Interviewer: Which surface of the target does this minibinder cover? The target is a chemotaxis phosphatase CheX-like domain-containing protein from Campylobacter.

Its sequence is: MRKVIDEATSYLCKDTLGLDLEFGKSLGKGFYGASIPVYKGKSEYHFYLFFKKNTLKIFMNAFFGHEDVDGGDLDDLCKEIANQIIGKAKNLLNEKEPNAYKLGTPEFLGEVENFGIKLKEKFIYKIKNRTFQIGYKIQ

The 65-residue binder starts as: DAEEIYRQLERAREILEDRIENNGDSQLEYISRAVEFLLRQMRKGRFSPKNEKIYEEVISIARSL

Here is the predicted structure of the unmutated complex.
Amino acid sequence: MRKVIDEATSYLCKDTLGLDLEFGKSLGKGFYGASIPVYKGKSEYHFYLFFKKNTLKIFMNAFFGHEDVDGGDLDDLCKEIANQIIGKAKNLLNEKEPNAYKLGTPEFLGEVENFGIKLKEKFIYKIKNRTFQIGYKIQ
Amino acid sequence: DAEEIYRQLERAREILEDRIENNGDSQLEYISRAVEFLLRQMRKGRFSPKNEKIYEEVISIARSL
């Protein structure tokens, strides 16, 4: 899973948006979240993506050349970053097992002070020194 | 050119909508969401000439499917 998520995240950040992707150490507290499921038969990989507001400003600037991110933009942007990263990851998984994985619908989680759900794996990244995290659990 | 990029995105949206309706291909849904996201932002006047390549990349992916 790590190689797939690293590649999908790099595809959006580096290859699409022109942002250098680095590994981060910790997210800290107070972030915005999105979730998106990926189904494989009866199993569900439930992905969670967490962003600081300043990280979202960097994404918005890379997409559209400005950093103004209001409440409506937070929902839309968080869900779309989740959609593009995890959608690409699902396609990479299906290269090895054709039609095995299906993408679900992204959901905005709002502002989250602490995330209490235990994740199977966590991947922490930086773009322009701003951190975001991707993780998943299996249901 | 913002106007040309907008027209290309609208064309990509139409192609994707047709393929999703006629083929039921759920694997195209994430690209369709990406195109609609870009269109929503451009309708708010949000476009950067410096990022024109990003818009073309999304259009290229949408058309290759």

Designer: It covers several helices and neighbouring loops, where the target's aromatic Phe63 and Phe64 lie near its acidic Asp73, Asp76 and Glu80, with a largely polar stretch around Asn83 beyond. The binder meets this with its second and third helices and the loop between them. All structures and binding changes here are computed predictions, not observations.

Interviewer: What does serine in place of the binder's Ala34 do?

Designer: It is predicted to be tolerated, with no real change. This second-helix alanine only grazes the target, whereas serine hydrogen-bonds to target Glu80 and Asn83. Those bonds may merely repay the cost of shedding water. The starting design remains the running best.

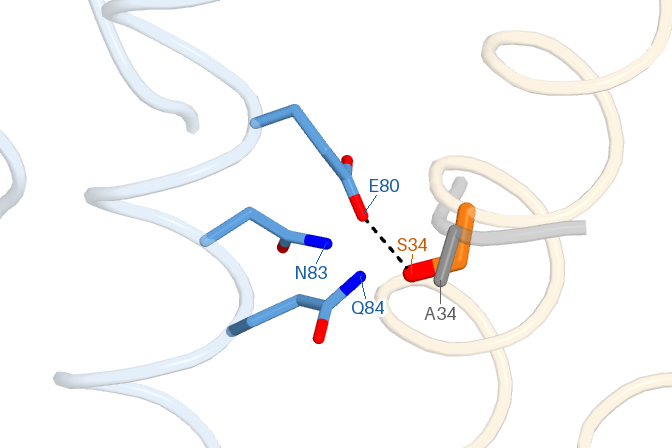
Serine (orange) in place of Ala34 (gray), with target Glu80, Asn83 and Gln84 (blue). In every panel, a dashed line is a polar contact in that particular model; only those that persist from model to model count as bonds in the text.

Interviewer: And glutamine in place of Arg33, next door?

Designer: That is predicted to be damaging. Arginine hydrogen-bonds to target Asn83 and rests against Pro106, perhaps relying on its length. The candidate has no reliable bound structure, so arginine stays.

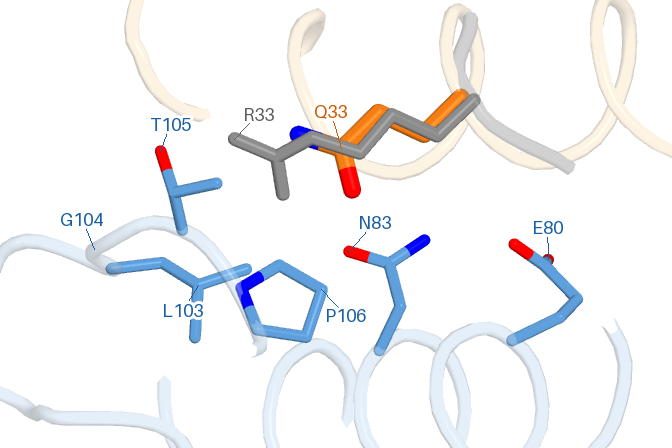
Glutamine in place of Arg33, near target Asn83 and Pro106.

Interviewer: What about glycine in place of Ile54, in the third helix?

Designer: The edit is predicted to be highly advantageous. Isoleucine lies against target Thr16 and Leu17, while glycine hardly reaches Thr16. Elsewhere, binder Gln41 gains a hydrogen bond to target Asp76 and binder Tyr55 meets target Phe63, though contacts with target Leu103 and Ala62 go. Removing bulk may let the binder settle differently. This becomes the running best.

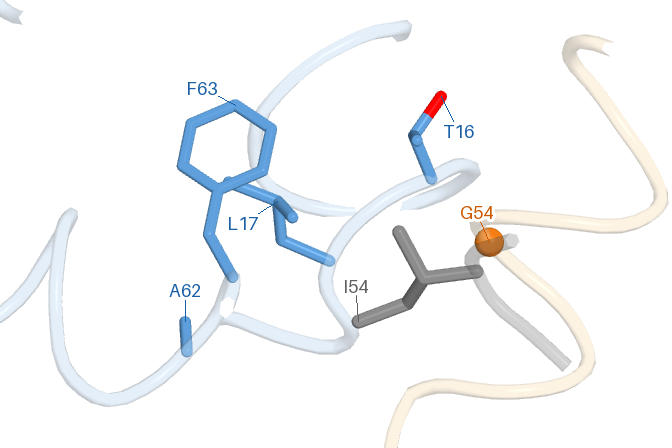
Glycine in place of Ile54, near target Thr16 and Leu17.

Interviewer: How does phenylalanine in place of the neighbouring Tyr55 fare?

Designer: It is predicted to be damaging. Tyrosine touches target Phe63 and Phe64 and hydrogen-bonds to the Phe63 backbone. Phenylalanine keeps only the Phe64 contact, suggesting that the hydroxyl anchors the ring.

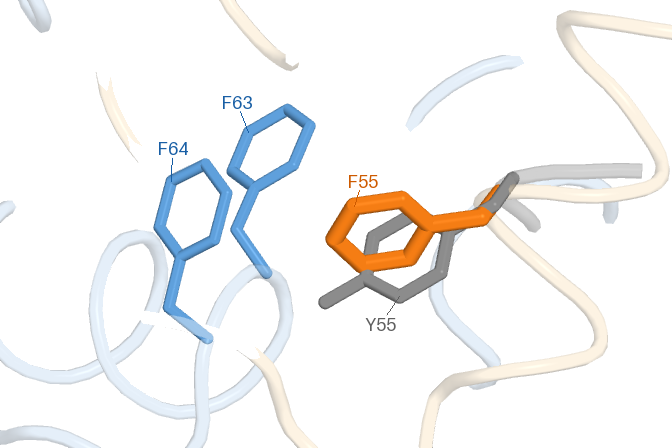
Phenylalanine in place of Tyr55, beside target Phe63 and Phe64.

Interviewer: In the binder's loop, what comes of methionine in place of Arg46?

Designer: The prediction is that it is severely damaging. Arginine lies against target Phe64 and His66 and forms a salt bridge with Asp73. Uncharged methionine cannot make that bridge, which may be why this candidate cannot be placed with confidence.

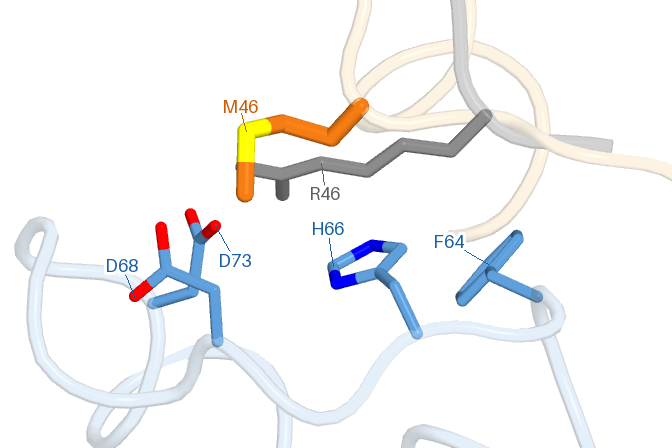
Methionine in place of Arg46, near target Phe64, His66 and Asp73.

Interviewer: And lysine in place of Arg40, in the second helix?

Designer: Lysine is predicted to be tolerated, leaving things about level. It keeps the salt bridge to target Asp76, so positive charge seems sufficient here, while binder Gln41 shifts its hydrogen bond from target Asp76 to Asp73. The running best keeps arginine.

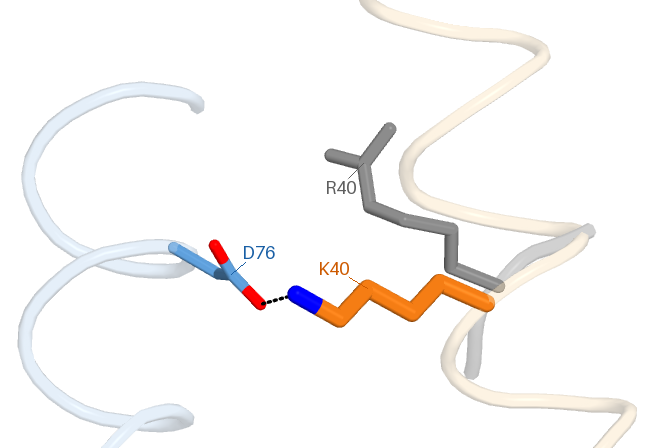
Lysine in place of Arg40, beside target Asp76.

Interviewer: What about lysine in place of the loop's Arg46?

Designer: Here the swap is predicted to be severely damaging. No dependable pose emerges, although the charge is preserved. Arginine's flat guanidinium group may suit lying against target Phe64 and His66 while pairing with Asp73.

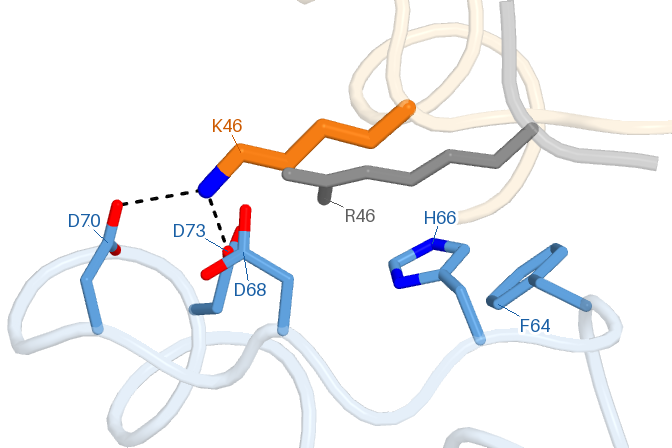
Lysine in place of Arg46, near target Phe64, His66 and Asp73.

Interviewer: What happens with lysine in place of Glu57, in the third helix?

Designer: This charge reversal is predicted to be advantageous. Glutamate hydrogen-bonds to target Tyr11; lysine instead lies along that residue and bonds to the backbone of target Asp15. A positive charge plausibly suits that acidic neighbour. Lys57 joins Gly54 in the running best.

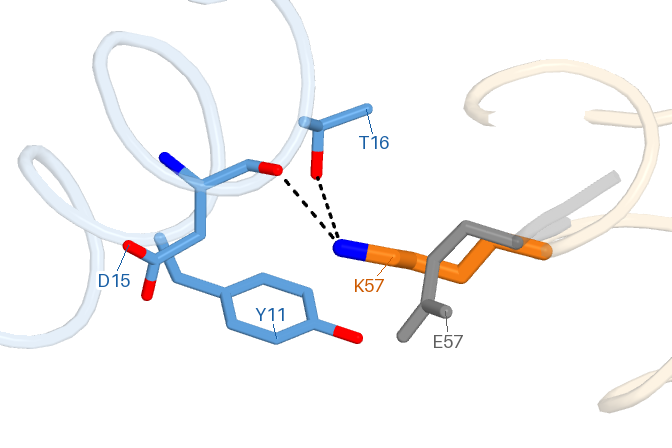
Lysine in place of Glu57, with target Tyr11, Asp15 and Thr16.

Interviewer: And asparagine in place of Gln27, early in the second helix?

Designer: It is predicted to be damaging. Glutamine brushes target Lys90 and Asn91, and the shorter asparagine only Lys90. Such faint contacts explain little.

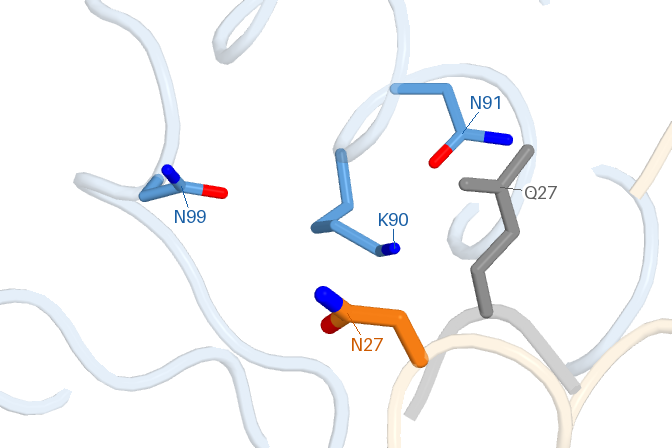
Asparagine in place of Gln27, near target Lys90 and Asn91.

Interviewer: Along that helix, how does phenylalanine in place of Tyr30 do?

Designer: Losing the hydroxyl is predicted to be severely damaging. Tyrosine nestles against target Asn83, Gln84, Gly87 and Leu103, and the candidate's placement is uncertain. Tyrosine's hydrogen bond to Asn83 uses the binder's backbone, so the contacts do not explain why the hydroxyl matters.

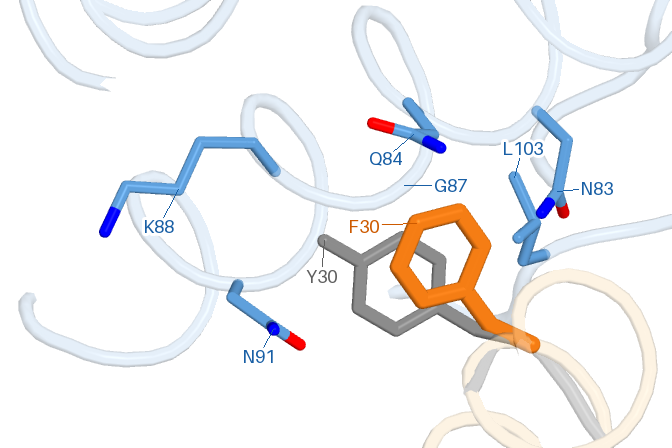
Phenylalanine in place of Tyr30, laid onto the earlier design's pose, with target Asn83, Gln84, Gly87 and Leu103.

Interviewer: With Lys57 in the binder, what does lysine in place of Arg46 do?

Designer: Again it is predicted to be severely damaging. Arginine here also hydrogen-bonds to target His66, while the lysine candidate lacks a trustworthy pose.

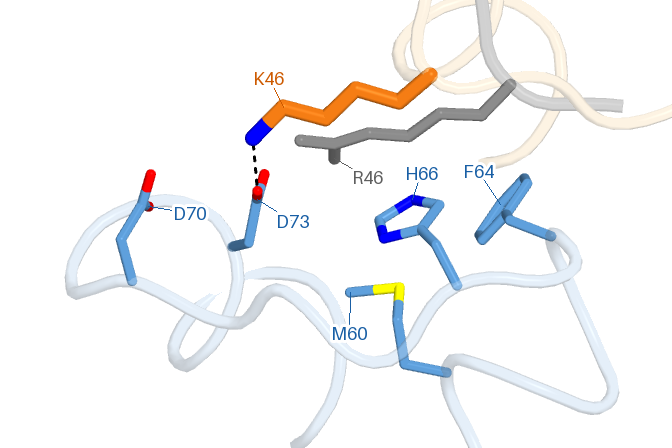
Lysine in place of Arg46, with target Met60, Phe64, His66 and Asp73.

Interviewer: And leucine in place of Phe47, in the same loop?

Designer: That is predicted to be very damaging. Phenylalanine only skims target Phe64, yet with leucine the binding arrangement is unresolved. The ring might support the loop's shape, but its target contact offers no explanation.

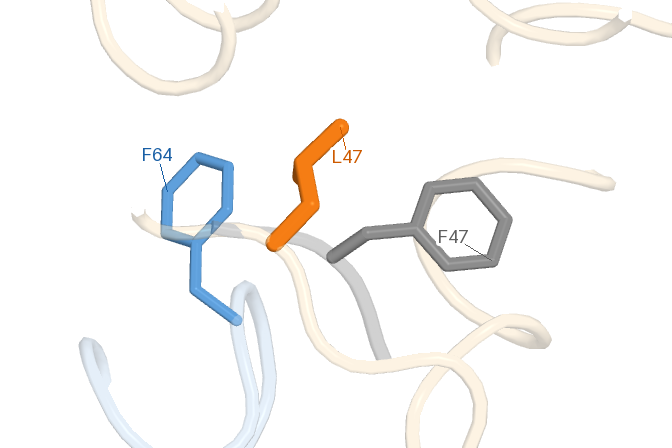
Leucine in place of Phe47, near target Phe64.

Interviewer: What of asparagine in place of the binder's Arg33?

Designer: A severely damaging effect is predicted. Asparagine still hydrogen-bonds to target Asn83, but loses arginine's contact with target Pro106 and its bond to the Gly104 backbone. As with glutamine, the side chain is probably too short.

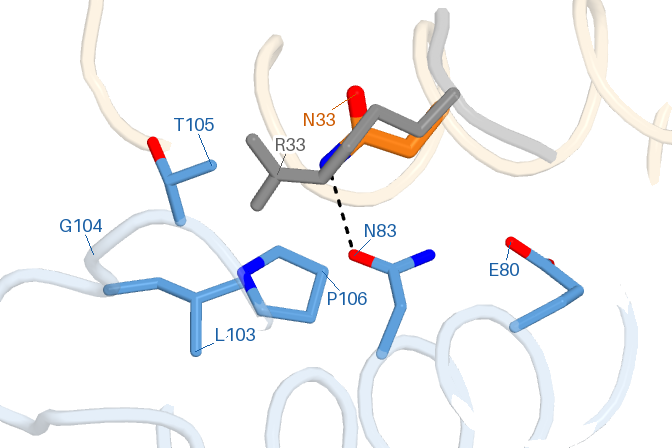
Asparagine in place of Arg33, with target Asn83, Gly104 and Pro106.

Interviewer: How about glutamate in place of Ser26, in the second helix?

Designer: Glutamate is predicted to be advantageous. Serine scarcely reaches target Lys90, Lys102 and Leu103. Glutamate forms a salt bridge with Lys90, rests against the other two and hydrogen-bonds to the Leu103 backbone, while binder Gln27 gains a bond to Lys90. Length and negative charge appear to suit this basic patch, and the running best takes on Glu26.

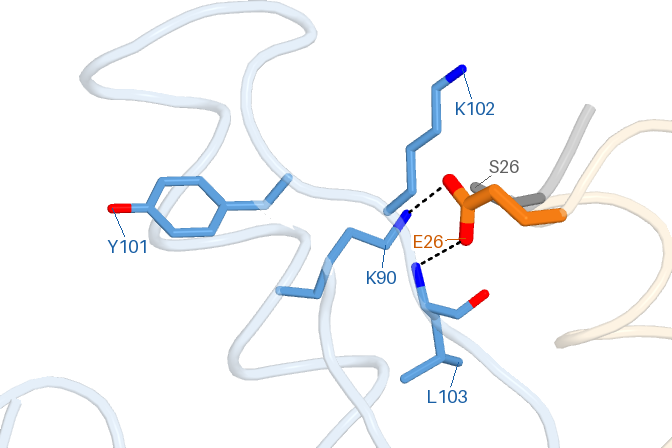
Glutamate in place of Ser26, with target Lys90, Lys102 and Leu103.

Interviewer: On that design, how does lysine in place of Arg46 fare?

Designer: It is still predicted to be severely damaging. Arginine's network with target Phe64, His66 and Asp73 gives way to an uncertain pose, so Glu26 apparently cannot compensate from elsewhere on the binder.

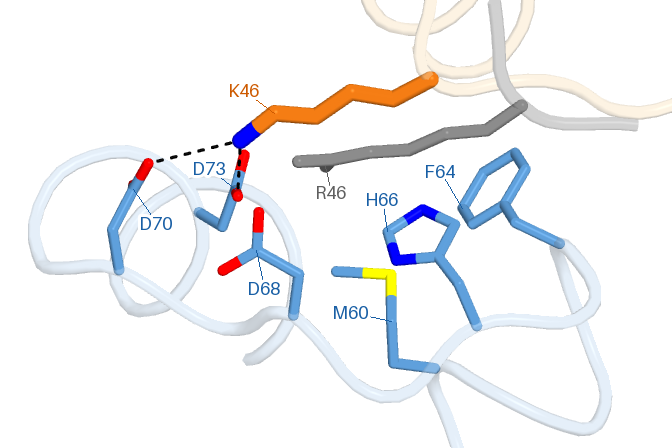
Lysine in place of Arg46, with target Phe64, His66, Asp70 and Asp73.

Interviewer: And asparagine in place of Arg33, on the same running best?

Designer: This too is predicted to be very damaging. Arginine spans target Asn83, Gly104 and Pro106, and this time the asparagine candidate cannot be reliably positioned.

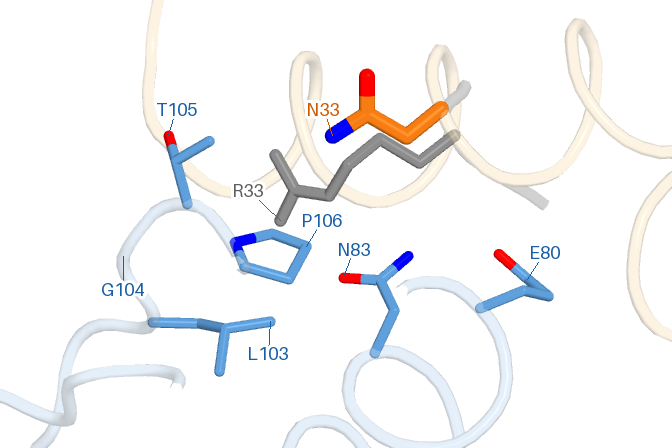
Asparagine in place of Arg33, near target Asn83, Gly104 and Pro106.

Interviewer: What does threonine in place of the loop's Ser48 do?

Designer: It is predicted to be severely damaging. Serine sits against target Phe64, and threonine's extra methyl might crowd that spot, though without a credible pose this is conjecture.

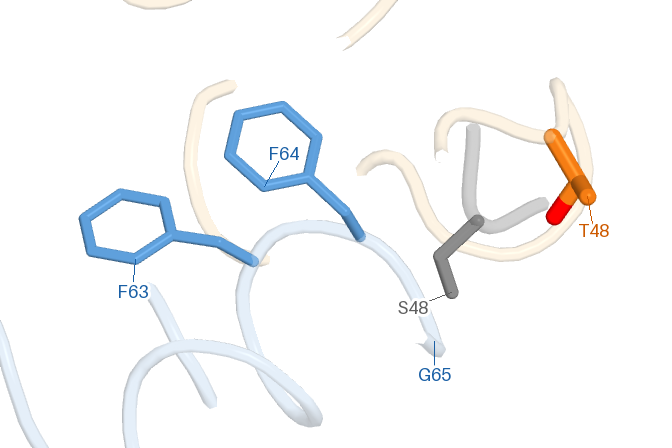
Threonine in place of Ser48, laid onto the earlier design's pose, with target Phe63, Phe64 and Gly65.

Interviewer: What about asparagine in place of Gln27, now beside the binder's Glu26?

Designer: In this setting it is predicted to be severely damaging. Asparagine keeps the hydrogen bond to target Lys90 and adds contacts with Asn91. However, binder Glu26 moves its salt bridge from target Lys90 to Lys102 and loses its bond to Leu103, and binder Tyr30 stops resting on target Asn83. Disturbing neighbours seems to outweigh the local gains.

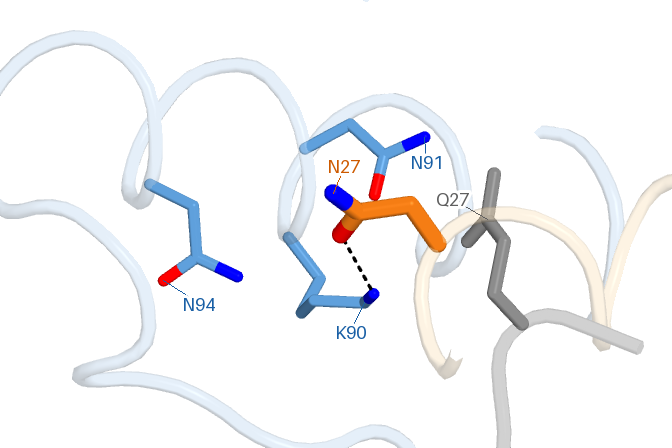
Asparagine in place of Gln27, with target Lys90, Asn91 and Asn94.

Interviewer: And tyrosine in place of Phe37, in the second helix?

Designer: The added hydroxyl is predicted to be highly damaging. Phenylalanine fits among target Phe63, Phe64, Asp76, Leu77 and Glu80. Tyrosine loses Phe63, and despite some new contacts elsewhere, binder Glu26 and Gln27 lose their bonds to target Lys90. The larger, more polar ring may shift the helix.

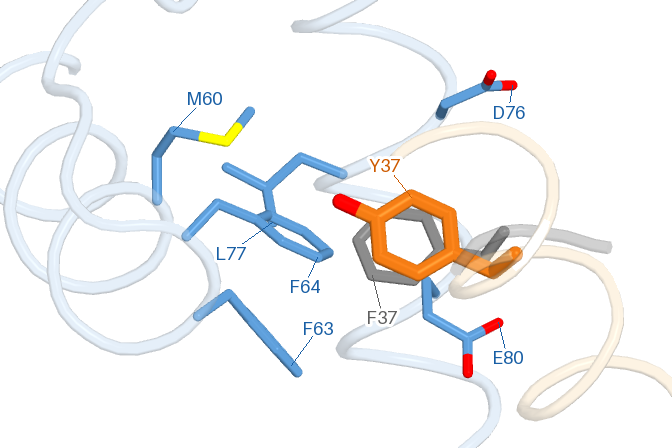
Tyrosine in place of Phe37, among target Phe63, Phe64, Asp76, Leu77 and Glu80.

Interviewer: Which design is best overall?

Designer: The one carrying Glu26, Gly54 and Lys57, which is predicted to bind far better than the start. Its interface is confidently modelled, with Lys57 now hydrogen-bonding to target Thr16.

Its sequence is: DAEEIYRQLERAREILEDRIENNGDEQLEYISRAVEFLLRQMRKGRFSPKNEKGYEKVISIARSL

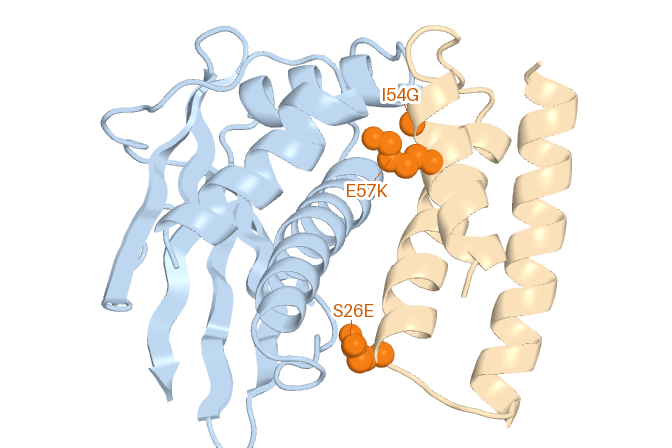
The final complex, with the target pale blue, the binder pale orange and side chains that differ from the start as orange spheres.

Interviewer: What does this target want from a binder?

Designer: The predictions favor a second helix with phenylalanine at 37 against the target's aromatic patch, and tyrosine at 30 and a long arginine at 33 beside target Asn83. They favor glutamate at 26 and glutamine at 27 facing target Lys90, and either arginine or lysine at 40 facing target Asp76. In the binder's loop they favor Arg46, for which charge alone is insufficient, with Phe47 and Ser48. In its third helix they favor tiny glycine at 54, hydrogen-bonding tyrosine at 55 and lysine at 57.

They argue against shortening the binder's side chains at 27 or 33, adding a hydroxyl at 37, removing one at 30 or 55, and assuming that a similar residue is safe in the loop.